# Shaping a nanobody against a DUF402 protein

The target is a DUF402 domain-containing protein from the Terrabacteria group: MTVVKLAPGGAEVTRYPGVVVEAGAPAPWLAVEARWVNRLVELDGLRFETGDTLHEFFSPHDWFNAFAVFSPDGRLRGWYANVTHPATLDQATDPPTLYWHDLFLDVVALPGGALTVRDEDELAEANLAATDLTLHARIVATCDEILRRVSVRAFPFNHATQ

The binder starts as this nanobody: QVQLQESGGGLVMTGGSLRLSCAVSGRTISLFNMAWFRQAPGKEREFVSGMGRSGGISYSADSVKDRFTISRDKTKNTVYLQMNSLKPEDTAVYYCAAIEPGKSYEITSSGSYAYWGQGTQVTVSS

Structure prediction before any mutation:
């Protein structure tokens, strides 16, 4: 499977290979395993290191995704969740292509309990509160829903290991 | 300008209940991610409970999550902290705080909060 990230304006940001896996995802959620092959990146205490495994959870209905980051020895480093349009799947390509369209806000959740909301300034600068109030309200409410799911360990944030 | 004013603190027996209020003036509370922090003597200010600006979703520190509930009333522009099953270790000054809209933040970090009340004392006796 090919996974494609789209920027809020719709432009392609990156694409990468992934493998559909069993990770306890209830229908219609899809779990995709990807490998971090780039240099070390750290985002608000969440490290992505070369050789890390990501379990990426996508929904065709919910307005977010969630990425569990595992060290090569299988320890959970934390979660990176994105507010998005619902994921779309194009099965006409070979391999099939999964698209996710980013909508500014991201959440970093660390195993120690730290929760960080990122990119509020980018959302504010997009001026959606004045130009598309329905979309703005969706983004804000979805970010809060991600935080709630983390705090009570609801799916997908109850995915511990495997 | 935005001002936060806590009230409802006091002396209460172990196992008792108390409700704190935070009246917000100057701007509507629906613009803010809001939280309660507390500070015991000789300790750093610590996160207690928070509420996202959408209004339906709350988060609490593990030490209080089964006992404390944050809520709000938009008509009164007020945030509340309902504290049940109080323990002596809950003794602290309790602060209401708000995040400036459009700022990225860590929920549990006091440094993420731009607006603070004066605090209200809660004392839990044996």
């Amino acid at each position: 499977m090919t996974v494609v990230k789209l920027a809020p304006g719709g432009a392609e940001v990156t694409r990468y290979p992934g493998v559909v896996v069993e990770a306890g995802a209830p229908a219609p959620w899809l779990a995709v395993e990807a490998r971090w092959v780039n240099r070390l990146v750290e985002l608000d205490g969440l490290r992505f290191e070369t050789g890390d495994t990501l379990h990426e959870f996508f929904s065709p209905h919910d307005w977010f995704n969630a990425f569990a980051v595992f060290s090569p020895d299988g320890r959970l480093r934390g979660w990176y969740a994105n507010v998005t349009h619902p994921a779309t799947l194009d099965q006409a390509t070979d391999p099939p292509t999964l698209y996710w369209h980013d909508l500014f806000l991201d959440v970093v959740a660390l195993p120690g309990g730290a929760l960080t909301v990122r990119d509020e300034d980018e959302l504010a600068e997009a001026n959606l509160a004045a130009t598309d109030l329905t979309l703005h309200a969706r983004i804000v409410a979805t970010c809060d829903e991600i935080l709630r799911r983390v705090s009570v360990r609801a799916f997908p944030f109850n995915h511990a290991t495997q | 300008q935005v001002q936060l004013q806590e009230s409802g603190g006091g002396l209460v027996m172990t196992g008792g209940s108390l409700r704190l209020s935070c009246a917000v003036s100057g701007r509507t509370i629906s613009l803010f991610n809001m939280a309660w922090f507390r500070q015991a003597p000789g300790k750093e200010r610590e996160f207690v409970s928070g509420m996202g600006r959408s209004g339906g979703i709350s988060y609490s520190a593990d030490s209080v999550k089964d006992r404390f509930t944050i809520s709000r009333d938009k008509t009164k522009n007020t945030v509340y902290l309902q504290m049940n099953s109080l323990k002596p270790e809950d003794t602290a000054v309790y602060y209401c705080a708000a995040i400036e809209p459009g700022k990225s933040y860590e929920i549990t970090s006091s440094g993420s909060y731009a607006y603070w009340g004066q605090g209200t004392q809660v004392t839990v006796s044996s």

The site combines a target strand, including Leu115 and Val117, with nearby Glu120 and a helix carrying Asp144 and Leu147. The binder's CDR3 loop pairs with the strand, backbone to backbone, while its CDR2 loop lies against the helix and reaches Glu120. Numbering is sequential along each chain, not by an antibody scheme.

All structures and outcomes here are computed predictions, not experimental measurements. Each mutant is made from, and compared with, the best binder so far, called the working design.

## CDR2 and the CDR3 tip

What happens when Ile57Ser puts a small polar residue against the target helix? The edit is expected to help, and it enters the working design. Isoleucine lies against the target's Asp144, Glu145 and Arg148, whereas serine in this model touches only Asp144. That charged surface probably suits a hydroxyl better than a hydrocarbon.

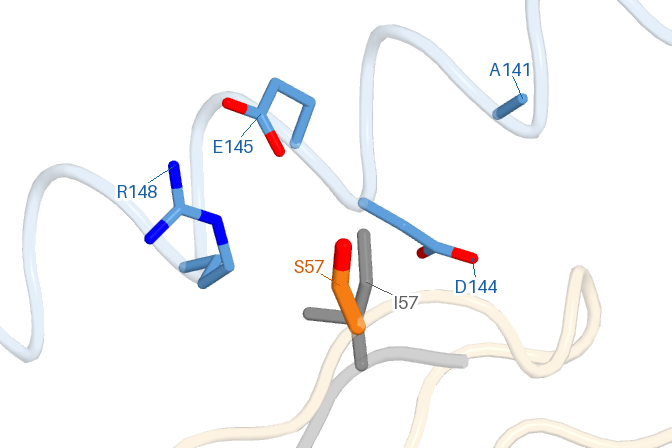
Ile57Ser, with the old side chain gray, the new one orange, and target residues Ala141, Asp144, Glu145 and Arg148 blue. Here and below, any dashes link polar atoms that lie close in one sampled model; a bond that most other predictions lack is treated as absent in the text.

How does Gly52His, which adds a ring to CDR2, fare? It is expected to hurt badly, so Gly52 stays. Glycine only grazes the target's Asp144, and the mutant cannot be placed reliably on the target. There may be no room for a ring so near the helix.

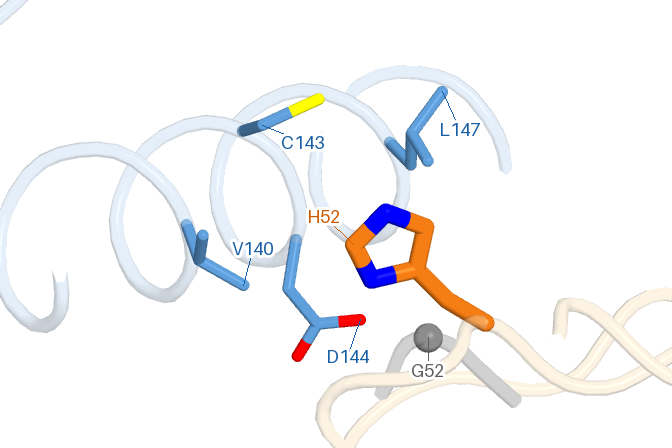
Gly52His beside target residues Val140, Cys143, Asp144 and Leu147.

What does Ser104Met do in CDR3? This edit is expected to hurt and is dropped. Serine rests on the target's Arg118 and hydrogen-bonds to the backbone of Asp119 and Glu120; methionine instead leans on the target's Asp44 and Thr116. The binder's Pro101 and Lys103 gain contacts, but these apparently do not make up for the lost hydroxyl.

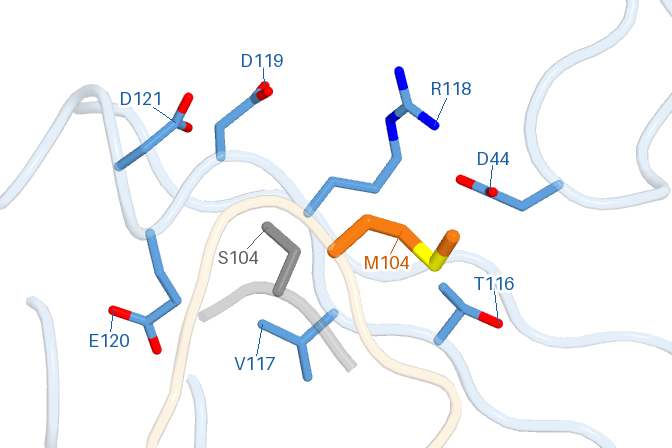
Ser104Met with target Asp44 and the stretch from Thr116 to Asp121.

What if Arg53Ser removes a positive charge from CDR2? The change is expected to hurt, and arginine remains. It forms a salt bridge with the target's Glu120 and lies against Val140, while serine hardly reaches Glu120. The binder's Tyr59 and Pro101 gain contacts as Ser54 and Ser104 lose some, which suggests that the salt bridge helps position both loops.

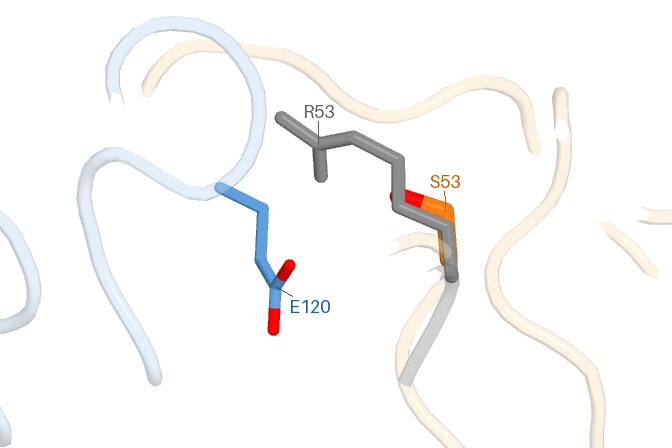
Arg53Ser near target Glu120, with the old binder laid onto the new pose.

And if Ser58Arg adds a positive charge? That is expected to hurt greatly, so it is set aside. Serine makes only glancing contact with the target's Arg148 and Ser151, and the mutant has no dependable bound model. Crowding or repulsion from Arg148 could be responsible.

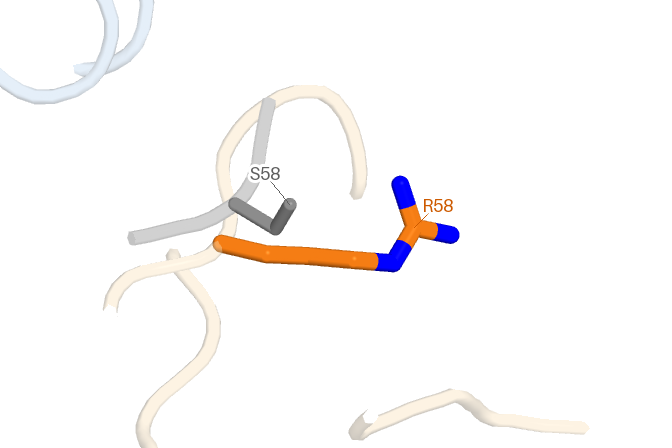
Ser58Arg, with no target residue close enough to be drawn.

How does Tyr59His, a swap of rings, compare? Histidine is expected to hurt, and tyrosine is kept. Tyrosine sits against the target's Leu147, whereas histidine meets Leu115 and Ser151. The binder's Ser104 also loses contact with the target's Arg118. The smaller, more polar ring is probably a poorer cover for Leu147.

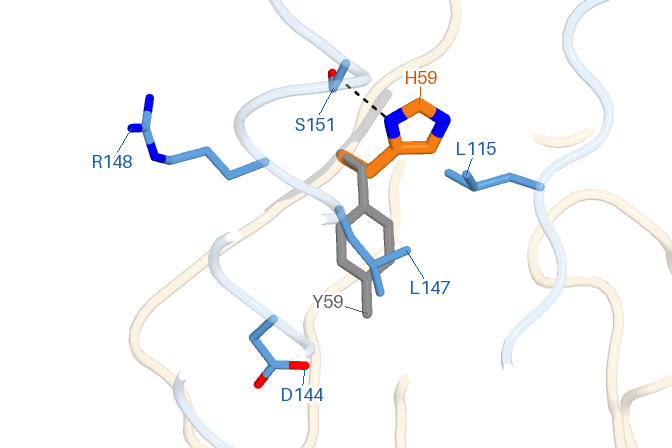
Tyr59His among target residues Leu115, Asp144, Leu147, Arg148 and Ser151.

What follows when Lys103Gly removes a side chain from CDR3? The edit is expected to help greatly and joins Ile57Ser in the working design. Lysine merely brushes the target's Glu120, but glycine makes backbone-to-backbone hydrogen bonds with Asp119 and Glu120. The binder's Pro101 now rests on Glu120, and its Thr108 touches the target's Leu115 and hydrogen-bonds to that backbone, although binder Ser104 loses its bond to Glu120. Glycine can adopt backbone angles that other residues resist, which may let the loop settle closer.

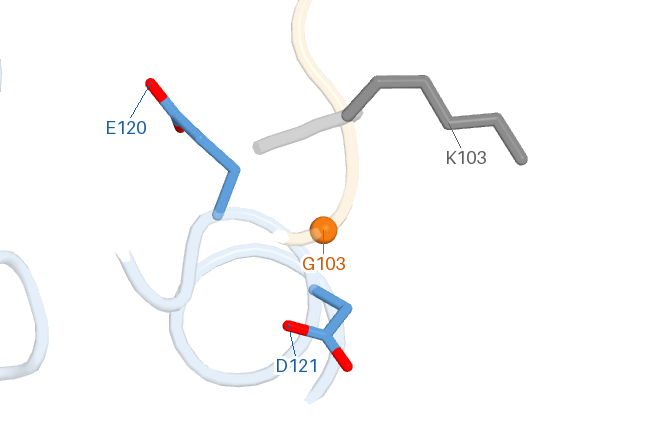
Lys103Gly beside target residues Glu120 and Asp121.

How does Ser58Lys do in this working design? It is expected to hurt severely, and Ser58 stays. Serine's faint contacts with the target's Arg148 and Ser151 give way to an uncertain binding position. The parallel with arginine suggests that long, positive side chains fit poorly here.

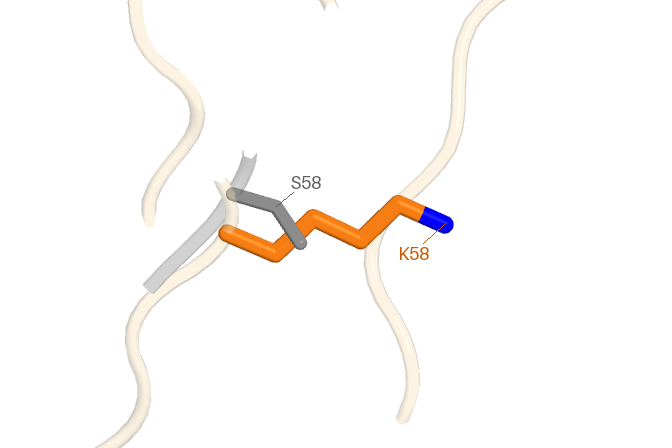
Ser58Lys, with no target residue near enough to appear.

What about Gly103Ile, which brings in a branched side chain? The edit is expected to hurt a great deal and is discarded. Isoleucine keeps the backbone bonds to the target's Asp119 and Glu120 and adds contact with Asp121, so the contacts do not explain the result. Strain in the loop is one possibility.

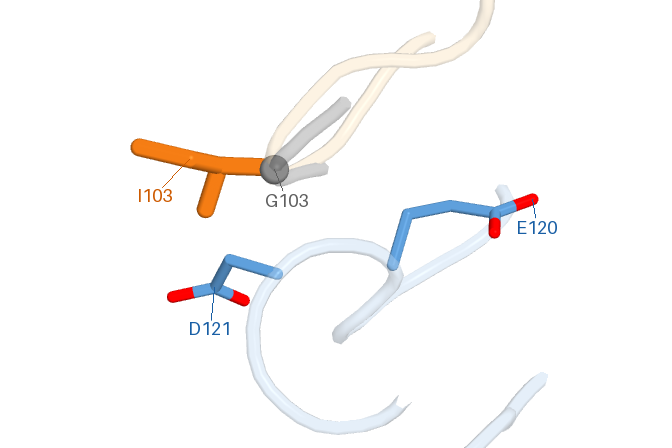
Gly103Ile next to target residues Glu120 and Asp121.

## The strand edge and the helix face

What comes of Glu106Tyr, opposite the target strand? Tyrosine is expected to hurt considerably, so glutamate stays. Glutamate only skims the target's Ala114, Leu115 and Thr116, while tyrosine presses on Asp44 and Thr116 and hydrogen-bonds to Asp44. These gains leave the outcome unexplained: more contact need not mean a better design.

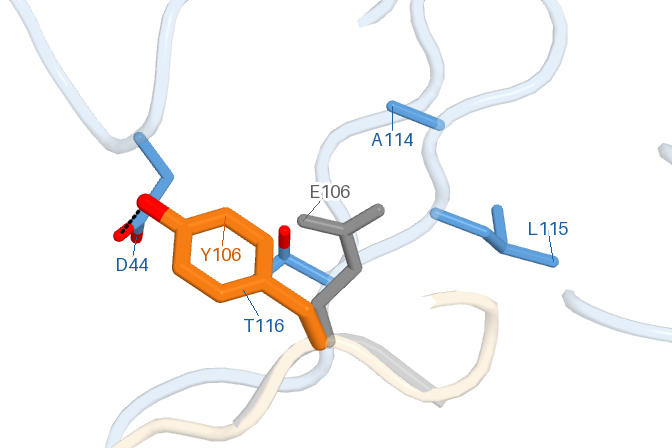
Glu106Tyr with target residues Asp44, Ala114, Leu115 and Thr116.

How do Ser54Arg and Glu106Pro fare together? The pair is expected to hurt badly, and neither is kept. Ser54 touches the target's Ala141 and hydrogen-bonds to Asp144 through both backbone and side chain, while binder Glu106 has little contact. The mutant yields no trustworthy complex. Arginine might crowd the helix and proline might distort the strand pairing, but their effects cannot be separated.

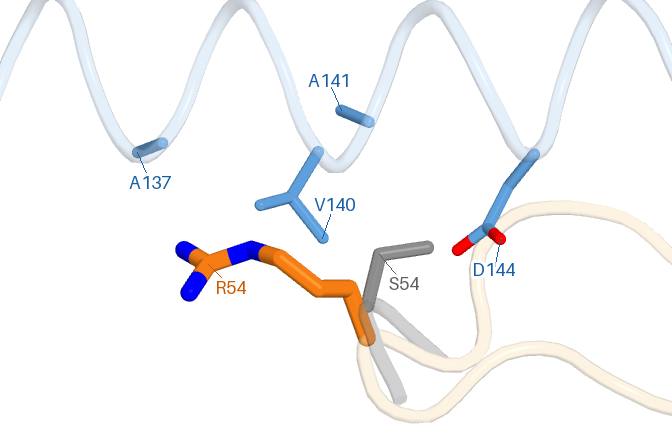
Ser54Arg beside target residues Ala137, Val140, Ala141 and Asp144.

What of Arg53Glu combined with Ser57Leu? Together they are expected to hurt heavily, leaving the working design unchanged. Position 53 loses its salt bridge to the target's Glu120 and holds no steady contact. Ser57, here modelled against the target's Asp144 and Arg148 with a hydrogen bond to Glu145, becomes a leucine that meets the target's Gly10 and Ala11 instead. The binder's Ser54 and Thr108 also lose packing. Charge repulsion, a greasy residue facing the charged helix, or both may displace the binder.

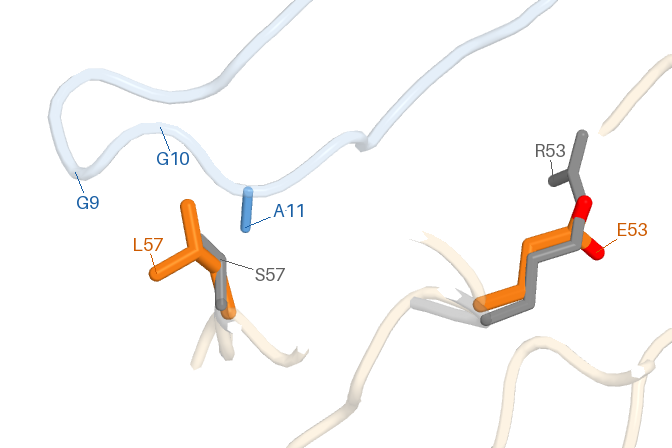
Ser57Leu and Arg53Glu with target Gly9, Gly10 and Ala11, the old binder laid onto the new pose.

What does trimming one carbon with Ile107Val do? It is expected to help, and valine is carried forward. Both residues pair with the backbone of the target's Leu115 and nestle against Leu115 and Leu147. The unchanged contacts offer no explanation, though valine may fit the space more easily.

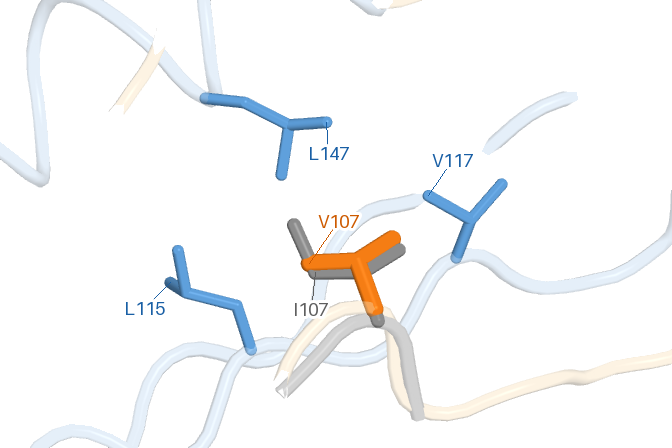
Ile107Val with target residues Leu115, Val117 and Leu147.

## Along CDR3

How does Gly103Leu compare with the working design? Leucine is expected to hurt, so glycine remains. The mutant touches the target's Asp121 but gives up the backbone bonds to Asp119 and Glu120, and binder Thr108 loses its hydrogen bond to target Leu115. Glycine outdoes lysine, isoleucine and leucine, suggesting that this spot favors flexibility or minimal bulk.

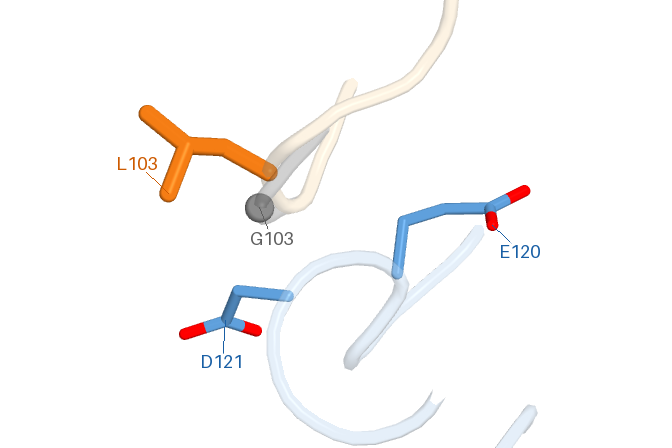
Gly103Leu near target residues Glu120 and Asp121.

What happens with Pro101Leu? The edit is expected to hurt markedly and is not adopted. Either residue rests on the target's Glu120, but hydrogen bonds vanish elsewhere: from binder Gly103 to target Asp119, from Tyr105 to target Glu120, and from Thr108 to target Leu115. Proline's rigid ring probably holds the loop in shape.

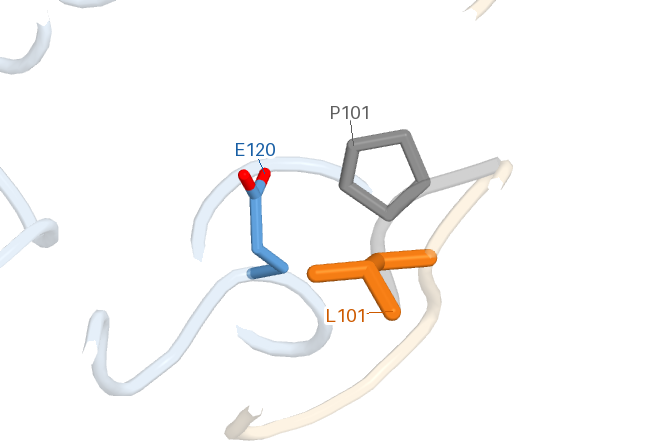
Pro101Leu beside target Glu120.

Where does pairing Ser57Thr with Tyr105Glu lead? The combination is expected to hurt sharply, and both edits are dropped. In the working design, Ser57 meets the target helix, while Tyr105 pairs with the target's Val117 backbone, covers Val117 and Glu120, and hydrogen-bonds to Glu120. The mutant has no reliable placement. Trading that ring for an acid beside Glu120 is a plausible cause, but threonine may contribute.

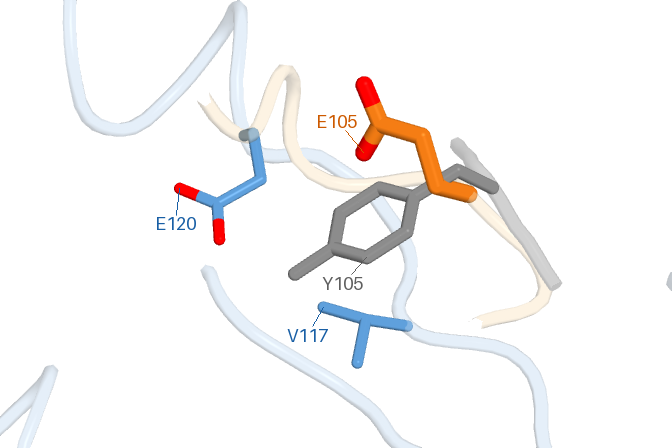
Tyr105Glu with target Val117 and Glu120, the mutant laid onto the earlier design's pose.

What if Pro101Gly makes the loop more flexible? This is expected to hurt greatly, and proline stays. Where proline lies against the target's Glu120, the glycine mutant gives no convincing bound structure. Both a larger and a smaller replacement do poorly, which supports a shaping role for proline.

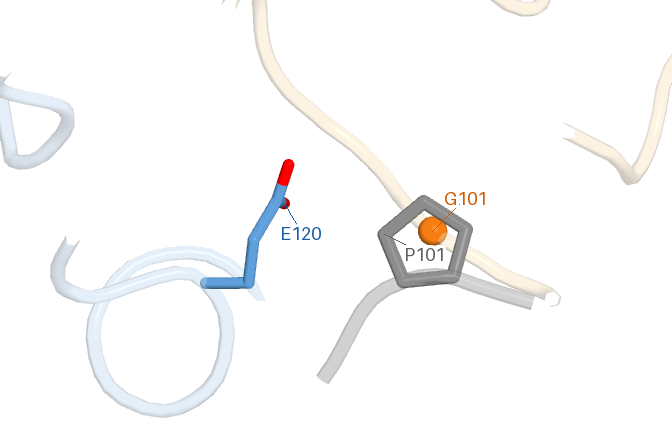
Pro101Gly near target Glu120, with the mutant laid onto the earlier design's pose.

What do Gly102Ser and Glu106Thr do together? They are expected to help, and both enter the working design. Position 102 still only brushes the target's Glu120, and now Asp121 too. Thr106 replaces glutamate's faint contacts with a hydrogen bond to the target's Thr116, and binder Ser104 gains hydrogen bonds to the target's Asp44 and Val117 backbone. Threonine suits strands and removes a charge near an acidic surface, but neither edit can be credited alone.

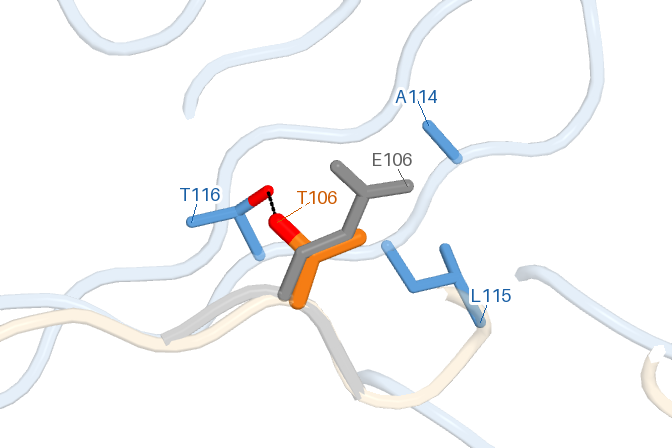
Glu106Thr with target residues Ala114, Leu115 and Thr116.

## The whole interface

The best design carries Ile57Ser, Gly102Ser, Lys103Gly, Glu106Thr and Ile107Val. Together they are expected to help greatly relative to the start, and the interface is modelled with confidence.

Its sequence is: QVQLQESGGGLVMTGGSLRLSCAVSGRTISLFNMAWFRQAPGKEREFVSGMGRSGGSSYSADSVKDRFTISRDKTKNTVYLQMNSLKPEDTAVYYCAAIEPSGSYTVTSSGSYAYWGQGTQVTVSS

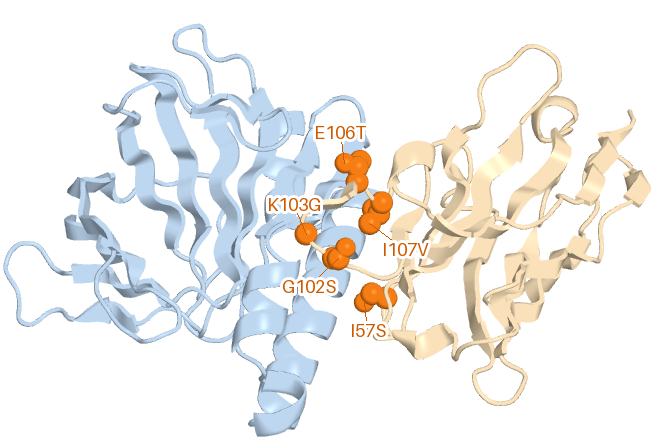
The final complex, with the target pale blue, the binder pale orange, and side chains that differ from the start as orange spheres.

The predictions favor a CDR3 that reads the target's backbone: Gly103 bonds to target Asp119 and Glu120, Tyr105 to target Val117, and Val107 to target Leu115. In this loop they favor proline at 101, glycine at 103, a small hydroxyl at 104 and a compact hydrophobic residue at 107. Support for Ser102, Thr106 and keeping Tyr105 comes only from paired edits.

In CDR2, they favor Arg53 opposite target Glu120, small polar residues at 54 and 57 beside target Asp144, and Tyr59 over target Leu147. They weigh against bulky replacements at binder positions 52 and 103, long positive side chains at 58, methionine at 104 and tyrosine at 106.